Mutating a minibinder against the methyltransferase UbiE

The target is the ubiquinone/menaquinone biosynthesis methyltransferase UbiE from Clostridia, or possibly one domain of it: MAELLKNIQSYWDMRAGGFSDASMEERKTEPGERWENIFKNSLKTGCYVLDDGCGAGFFTTLLASMGFQVTAVDYSTKMLEEVRRNLETEGLKAELHQMDVQSLEFADNSFDAVVSRNVFWNLEHADKAYEEAYRVLKKDGILILEDGNYYRRFFSDKYQKAYDEFQRGHEKEEQGCHARHNKENVDFSIMDEIAKKLPMSQVDRPDWDFNKLVETGFHKIQVEISGSPLPMSFCIVAQKG

The starting design is a 64-residue minibinder: MRRLFADIGPGDDDSSLEVIETDPDGDVTRYSLDFTGDDSQEEVRDKFFEFAKEFIDEALEEYL

A model of the two together, with the target as the first chain:
Amino acid sequence: MAELLKNIQSYWDMRAGGFSDASMEERKTEPGERWENIFKNSLKTGCYVLDDGCGAGFFTTLLASMGFQVTAVDYSTKMLEEVRRNLETEGLKAELHQMDVQSLEFADNSFDAVVSRNVFWNLEHADKAYEEAYRVLKKDGILILEDGNYYRRFFSDKYQKAYDEFQRGHEKEEQGCHARHNKENVDFSIMDEIAKKLPMSQVDRPDWDFNKLVETGFHKIQVEISGSPLPMSFCIVAQKG
Amino acid sequence: MRRLFADIGPGDDDSSLEVIETDPDGDVTRYSLDFTGDDSQEEVRDKFFEFAKEFIDEALEEYL
Repeated sequence: MAELLKNIQSYWDMRAGGFSDASMEERKTEPGERWENIFKNSLKTGCYVLDDGCGAGFFTTLLASMGFQVTAVDYSTKMLEEVRRNLETEGLKAELHQMDVQSLEFADNSFDAVVSRNVFWNLEHADKAYEEAYRVLKKDGILILEDGNYYRRFFSDKYQKAYDEFQRGHEKEEQGCHARHNKENVDFSIMDEIAKKLPMSQVDRPDWDFNKLVETGFHKIQVEISGSPLPMSFCIVAQKG
Repeated sequence: MRRLFADIGPGDDDSSLEVIETDPDGDVTRYSLDFTGDDSQEEVRDKFFEFAKEFIDEALEEYL
């Protein structure tokens, strides 16, 4: 499994610049406004937040701009370089660390909130990542996570058939934000082969996640599931008991 | 869209699950389930699975 982690890191290292451009575009449009509202309604202003697998800093830059005390971690140093650049561009500050979200190097009860966007589907040991998020959260601290069943189709005929039918109906639509920002010319299908080995695509999410959250000790758990266009993404807000 | 709100009681305290569905017209359907006794957490997890899977399967069926 060290090879799987290395392959995942290599892929995201290659995509870092384009992913950064796409993320900053998303943050400055409707997705950014949606997340601003979620954080405003869920978190006490100015509290200590860990961006757990920060990528190019969608959450990090948003939360810093809102006045939160942000610490951000990612395994990709290339992504962290992008976060630093994005913070500097806007005159924002956050603490950045290279770290594996599955084995955090923070003390117990360090953060008021842990946030994560589109990270857990990549993880070999998402159970450990949930346990670490719980450990580093203070009592009554909040986990806020968005993730998705982006590659569930490789392990579910129903998902694959729905995906194929959806793709047929949308063959001529404009390219998504990430495709418009692929300046490195990365073949996005490289992830298809990696994803066929990812454990989180092989389980029913967000049911697996709910069960793990309960077992870990979270006690107030909200899960929102979107059914349109496909039931890919879900958002979790969970409180440490 | 379907939202599931679970309140998990510590130890043998009661647990609950609220299910909220918003249709495209903005109409909201809401109902709550309460679970008591030693099995309350297991029952919440079983019902969570039922409601989450039902919604996902229904959304996928639109393409089948």

The site includes a target strand from H219 to I225, the loop that follows it through P231, a helix bearing D207, F210, N211 and V214, and another bearing K158 to F166. The binder pairs its first strand with the target strand and lays a long helix across the rest. Below, positions up to 64 belong to the binder and higher numbers to the target. Every structure and outcome is a prediction, with no measured affinity behind it.

We begin with R2S/V44A/R45Y. R2 makes a backbone hydrogen bond with I225, V44 rests on F210, and R45 lies across F210, N211 and V214 with a salt bridge to E215. Judged against the starting design, the set confers greatly diminished predicted binding. S2 only grazes the target, A44 has no steady contact, and Y45 keeps just V214. The strand and helix both seem to loosen, so no single mutation can be blamed.

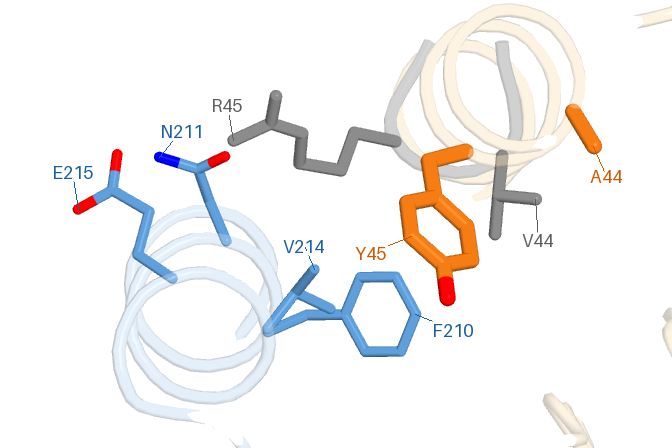
R45Y and V44A near F210, N211, V214 and E215, with old side chains gray, new ones orange and target residues blue. The close-ups each come from a single predicted structure, whose polar contacts are dashed; only those that persist from model to model count as bonds in the text.

F48M changes a ring that sits among P206, D207, F210 and V223. With it applied, binding is expected to be sharply reduced. M48 hardly reaches F210, and the binder shifts. A flexible methionine probably cannot fill the space between target helix and strand as a broad, rigid ring does.

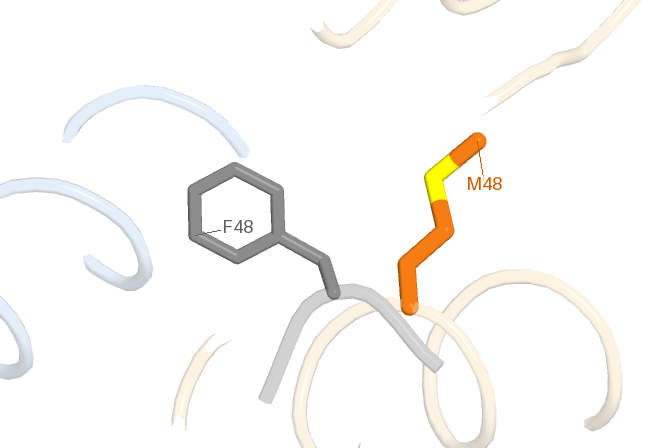
F48M with the binders superimposed and no target residue drawn.

Next comes R2Y/E61R/Y63R. R2 pairs with I225, E61 brushes K158, and Y63 lies against A162, E165, F166, P229 and L230 while hydrogen bonding to the P229 backbone. The modelled complex forms far less readily, and no pose can be trusted. Arginine may suit neither the largely nonpolar patch at 63 nor the neighborhood of K158, but there are no contacts to check this against.

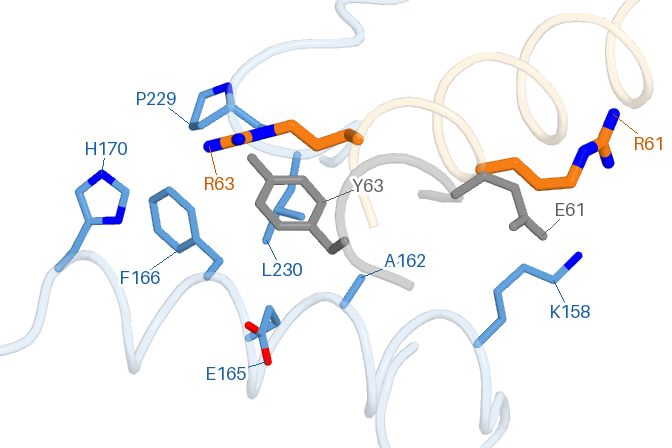
Y63R and E61R overlaid on the earlier pose, near K158, F166 and P229.

L4T/Y63F/L64M alters L4, whose backbone pairs with V223, Y63 in its patch, and L64, which touches K158 and K161. Relative to the running best, still the starting design, the predicted interaction is much weaker. Again there is no reliable placement. Losing nonpolar bulk at 4 or the hydroxyl at 63 could contribute.

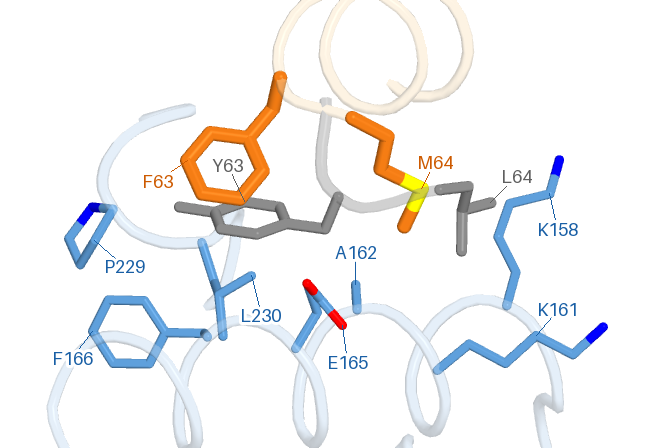
Y63F and L64M overlaid on the earlier pose, near K161, F166 and P229.

L4F changes only L4, which engages V223 through its backbone. Judged against the running best, it confers improved predicted binding. F4 keeps that hydrogen bond and adds side-chain packing on V223 and I225. The larger ring likely covers nonpolar surface that leucine leaves open. L4F is carried forward.

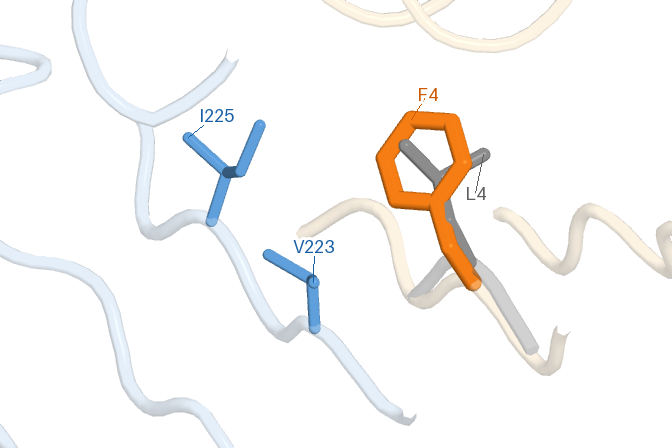
L4F beside V223 and I225.

Consider I8Y/Y63F/L64Y. I8 packs on V214 and H219 and pairs with the H219 backbone, Y63 bonds to P229, and L64 touches K161. With these applied, computed binding is greatly reduced. The strand slips by two residues, so that Y8 pairs with I221, A6 with V223 and F4 with I225. F63 also lacks the hydroxyl needed to bond to P229, while Y64 retains K161. The slip suggests that tyrosine fits poorly where I8 sat, though its effect is not isolated.

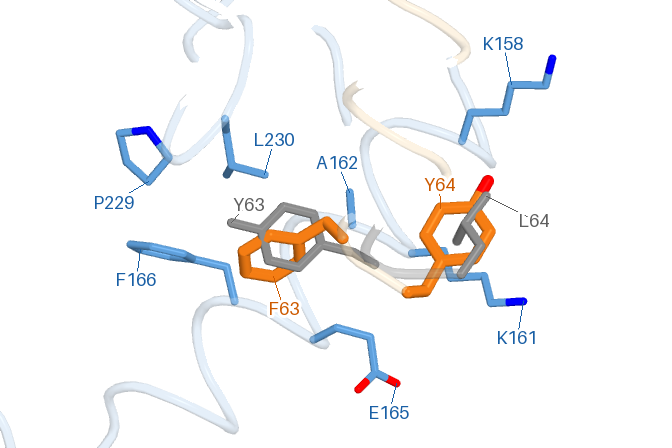
Y63F and L64Y near K161, A162, F166 and P229.

In R3I/F49E/Y63A, the outgoing residues are R3 on E224, F49 on D207 and Y63 in the patch around F166. The modelled complex forms about as readily as before. I3 still meets E224, E49 brings a like charge close to D207, and A63 makes only glancing contact. These contacts do not explain why the design holds up. The running best stays.

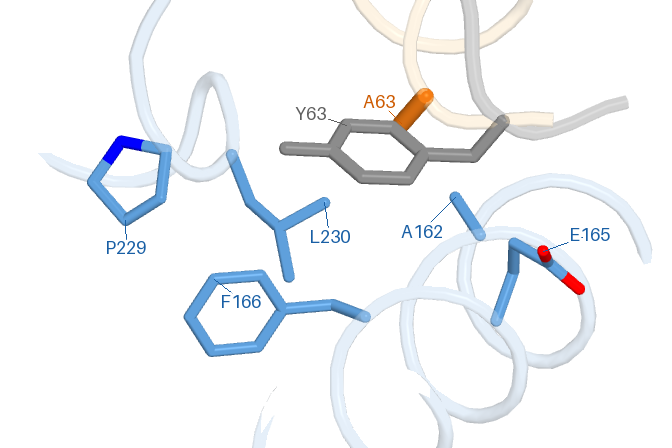
Y63A near A162, E165, F166, P229 and L230.

Y63A alone replaces the ring that touches A162, F166, P229 and L230. Relative to the running best, it makes the predicted interaction much weaker. A63 merely skims G227, and R45 loses N211. Lost packing and the missing hydrogen bond are plausible causes, but the previous design tolerates the same mutation, so its cost evidently depends on context.

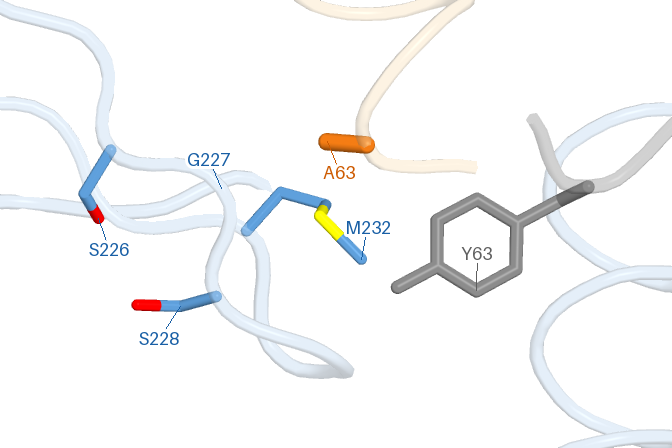
Y63A with the binders superimposed, near S226, G227, S228 and M232.

F49S replaces the phenylalanine lying against D207. It confers essentially no change in predicted binding. S49 hydrogen bonds to D207, perhaps an even trade for the lost packing. Since glutamate is also tolerated here, the position looks permissive. The mutation is not kept at this point.

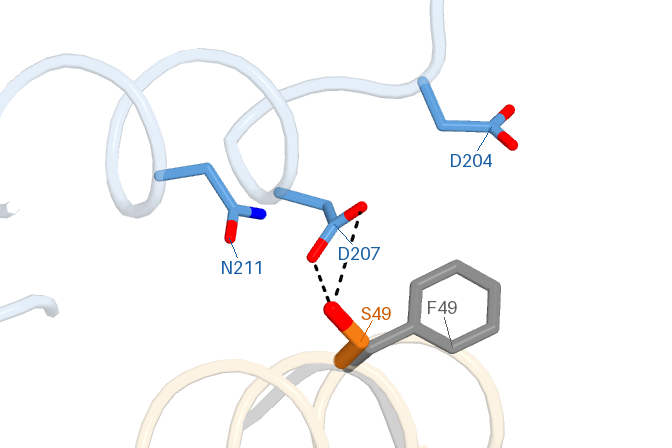
F49S near D204, D207 and N211.

L60A shortens a leucine set among K158, Y159, A162 and P231. With it applied, binding is expected to be greatly reduced, and the binder has no dependable pose. Leucine probably anchors this end of the binder helix between the target's helix and loop, a gap that a methyl group cannot span.

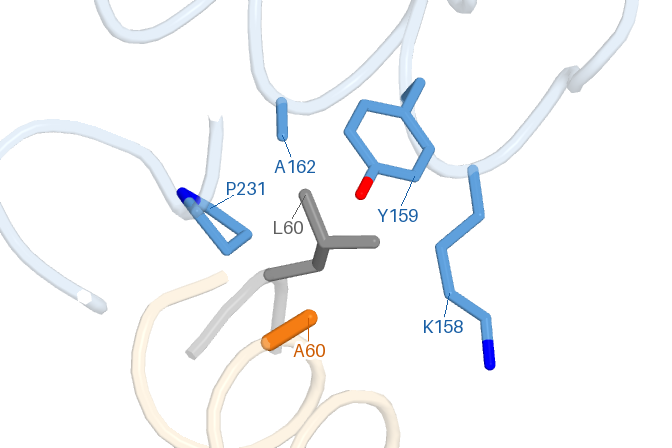
L60A overlaid on the earlier pose, near K158, Y159, A162 and P231.

Now take R3A/F4Y/F55V. R3 touches E224, F4 covers V223 and I225, and F55 lies along I225, S226 and G227. The modelled complex forms much less readily. A3 and Y4 keep their partners, but V55 has no lasting contact and L60 loses A162. The shorter side chain at 55 is the leading suspect, although the new hydroxyl at 4 could also cost something.

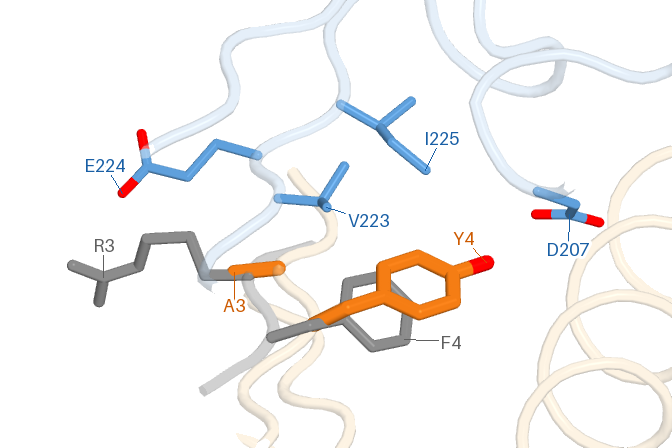
F4Y and R3A near D207, V223, E224 and I225.

R2I/R45L/F49S changes R2, paired with I225, R45, lying on F210, N211 and V214, and F49, against D207. Relative to the running best, the set makes the predicted interaction stronger. I2 adds packing on I225 as F4 gives it up, L45 keeps the same partners, and S49 bonds to D207. The unchanged K53 now forms a salt bridge with D204 and packs on D207. Nonpolar side chains plausibly suit I225 and the F210 patch, and serine may make room for K53. F49S alone is neutral, so the gain likely needs at least one of the other mutations. All three join L4F in the running best.

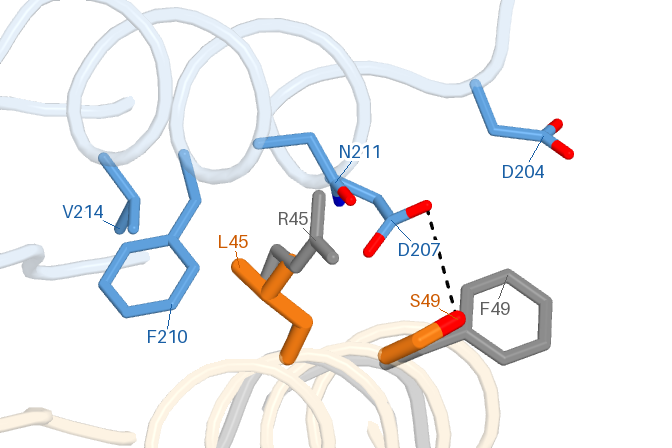
R45L and F49S near D204, D207, F210, N211 and V214.

L45R/A59V/E61K involves L45 on F210, N211 and V214, A59 against G227 and P231, and E61 in a salt bridge with K158. Judged against the running best, it confers greatly diminished predicted binding. The binder moves, R45 bonds to the backbones of V214 and F218, and V59 and K61 lose steady contact. Earlier designs accommodate R45, so crowding at 59 or repulsion between K61 and K158 seems a likelier cause.

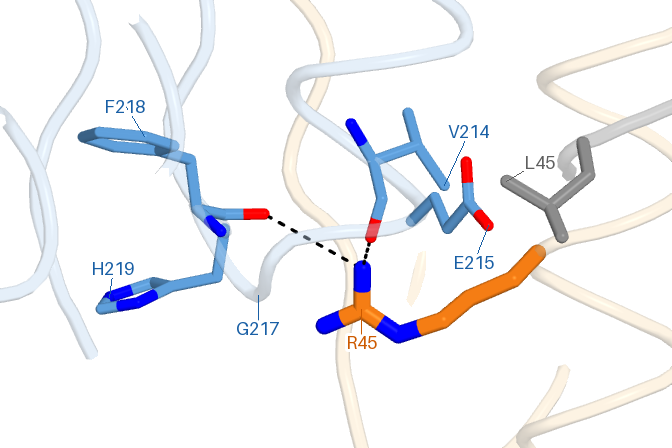
L45R with the binders superimposed, near V214, G217 and F218.

In F5N/A52Y/K53F, F5 starts on Q222, A52 scarcely reaches I225, and K53 forms salt bridges with D204 and D207. With these applied, predicted binding is roughly maintained. N5 hydrogen bonds to Q222, and Y52 spreads over D204 to D207 and I225, bonding to the R205 backbone. F53 only packs on D204, while F48 loses P206 and I56 loses I225. Gains and losses may cancel, and nothing is carried forward.

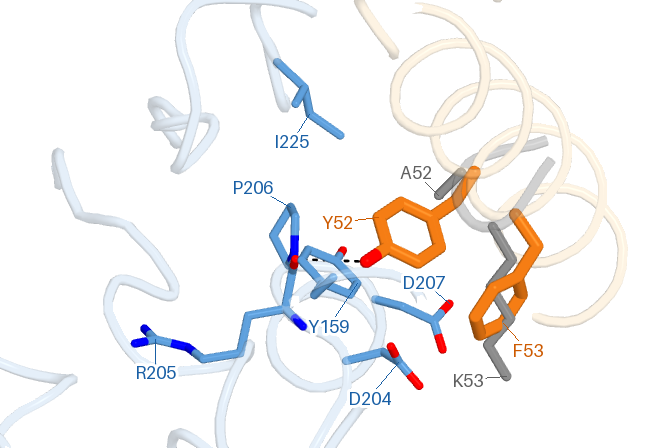
A52Y and K53F near D204, R205, P206, D207 and I225.

I2L/R3K/D57P changes I2 on I225, R3 on E224 and D57, which forms a salt bridge with K158. The modelled complex forms far less readily. L2 keeps only its backbone bond, K3 still meets E224, and P57 makes no stable contact. Nearby, I56 and A59 lose P231. Proline cannot donate a helical hydrogen bond, so it may distort the helix as well as remove the charge pair.

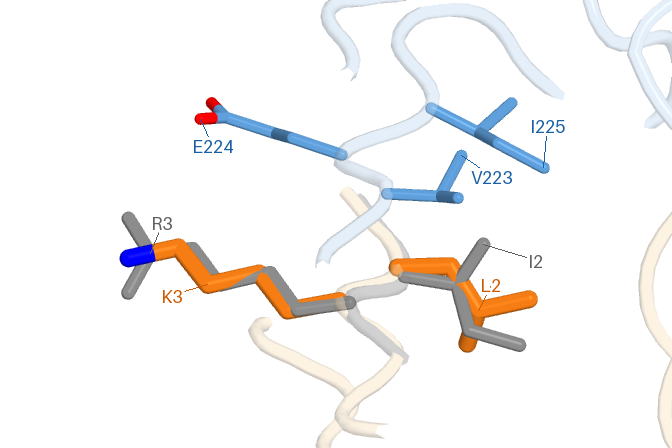
I2L and R3K near V223, E224 and I225.

I8E puts an acid in place of the isoleucine that packs on V214 and H219 and pairs with the H219 backbone. Relative to the running best, the predicted interaction is much weaker. E8 holds no steady contact, and A6 gains a backbone bond to K220. As in the design with tyrosine here, strand pairing changes, suggesting that a compact nonpolar side chain helps hold the strands in register.

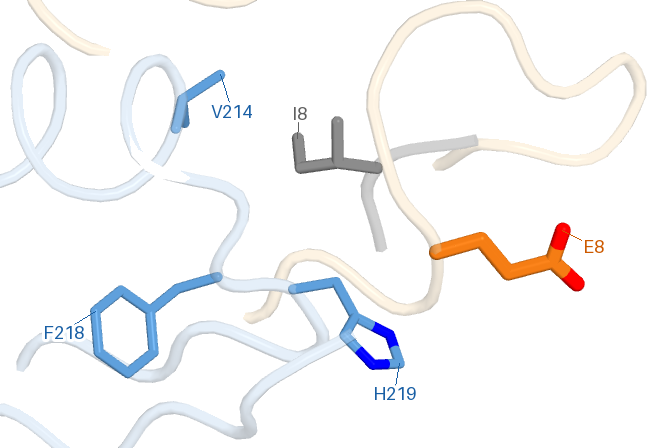
I8E near V214, F218 and H219.

F5N/I56V/Y63A alters F5 on Q222, I56 on Y159, I225 and P231, and Y63 in the F166 patch. Judged against the running best, it confers little or no change in predicted binding. N5 bonds to Q222, V56 keeps Y159 and P231, A63 only grazes its patch, and K53 loses D207. Once more Y63A is tolerated alongside other mutations, for reasons the contacts do not reveal. The running best stays.

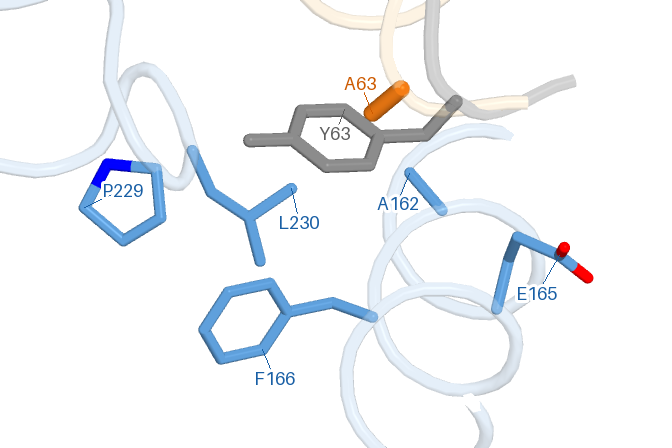
Y63A beside A162, E165, F166, P229 and L230.

The best design overall carries R2I/L4F/R45L/F49S. It is predicted to bind better than the starting design, and its interface is modelled with confidence: MIRFFADIGPGDDDSSLEVIETDPDGDVTRYSLDFTGDDSQEEVLDKFSEFAKEFIDEALEEYL

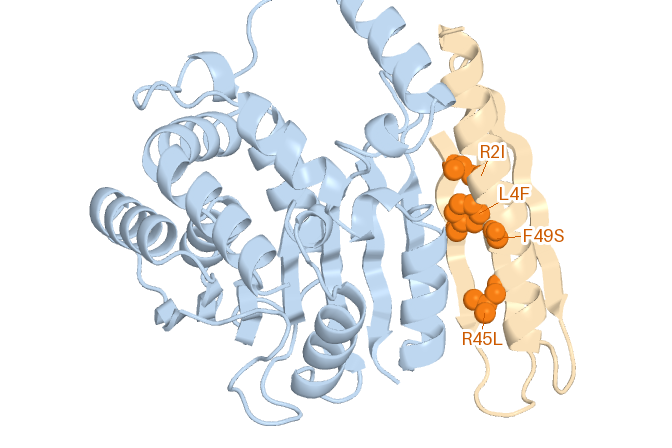
The whole final complex, with the target pale blue, the binder pale orange and side chains that differ from the start as orange spheres.

For this target, the predictions favor a binder strand paired in register with H219 to I225, carrying phenylalanine at 4 over V223 and isoleucine at 8 by V214. On the helix, they favor an aromatic ring at 48 against F210 and leucine at 60 between Y159 and P231. Single mutations support those four choices. With less certainty, they favor isoleucine at 2, leucine at 45, a ring at 55, a small residue at 59 and acids at 57 and 61 facing K158. Tyrosine is the safer choice at 63, although alanine passes in some combinations, and positions 3, 5 and 49 appear flexible. The changes to avoid are trimming the side chains at 48 or 60, placing charge or extra bulk at 8 and, judging from combined mutations only, putting proline in the helix or positive charge beside K158.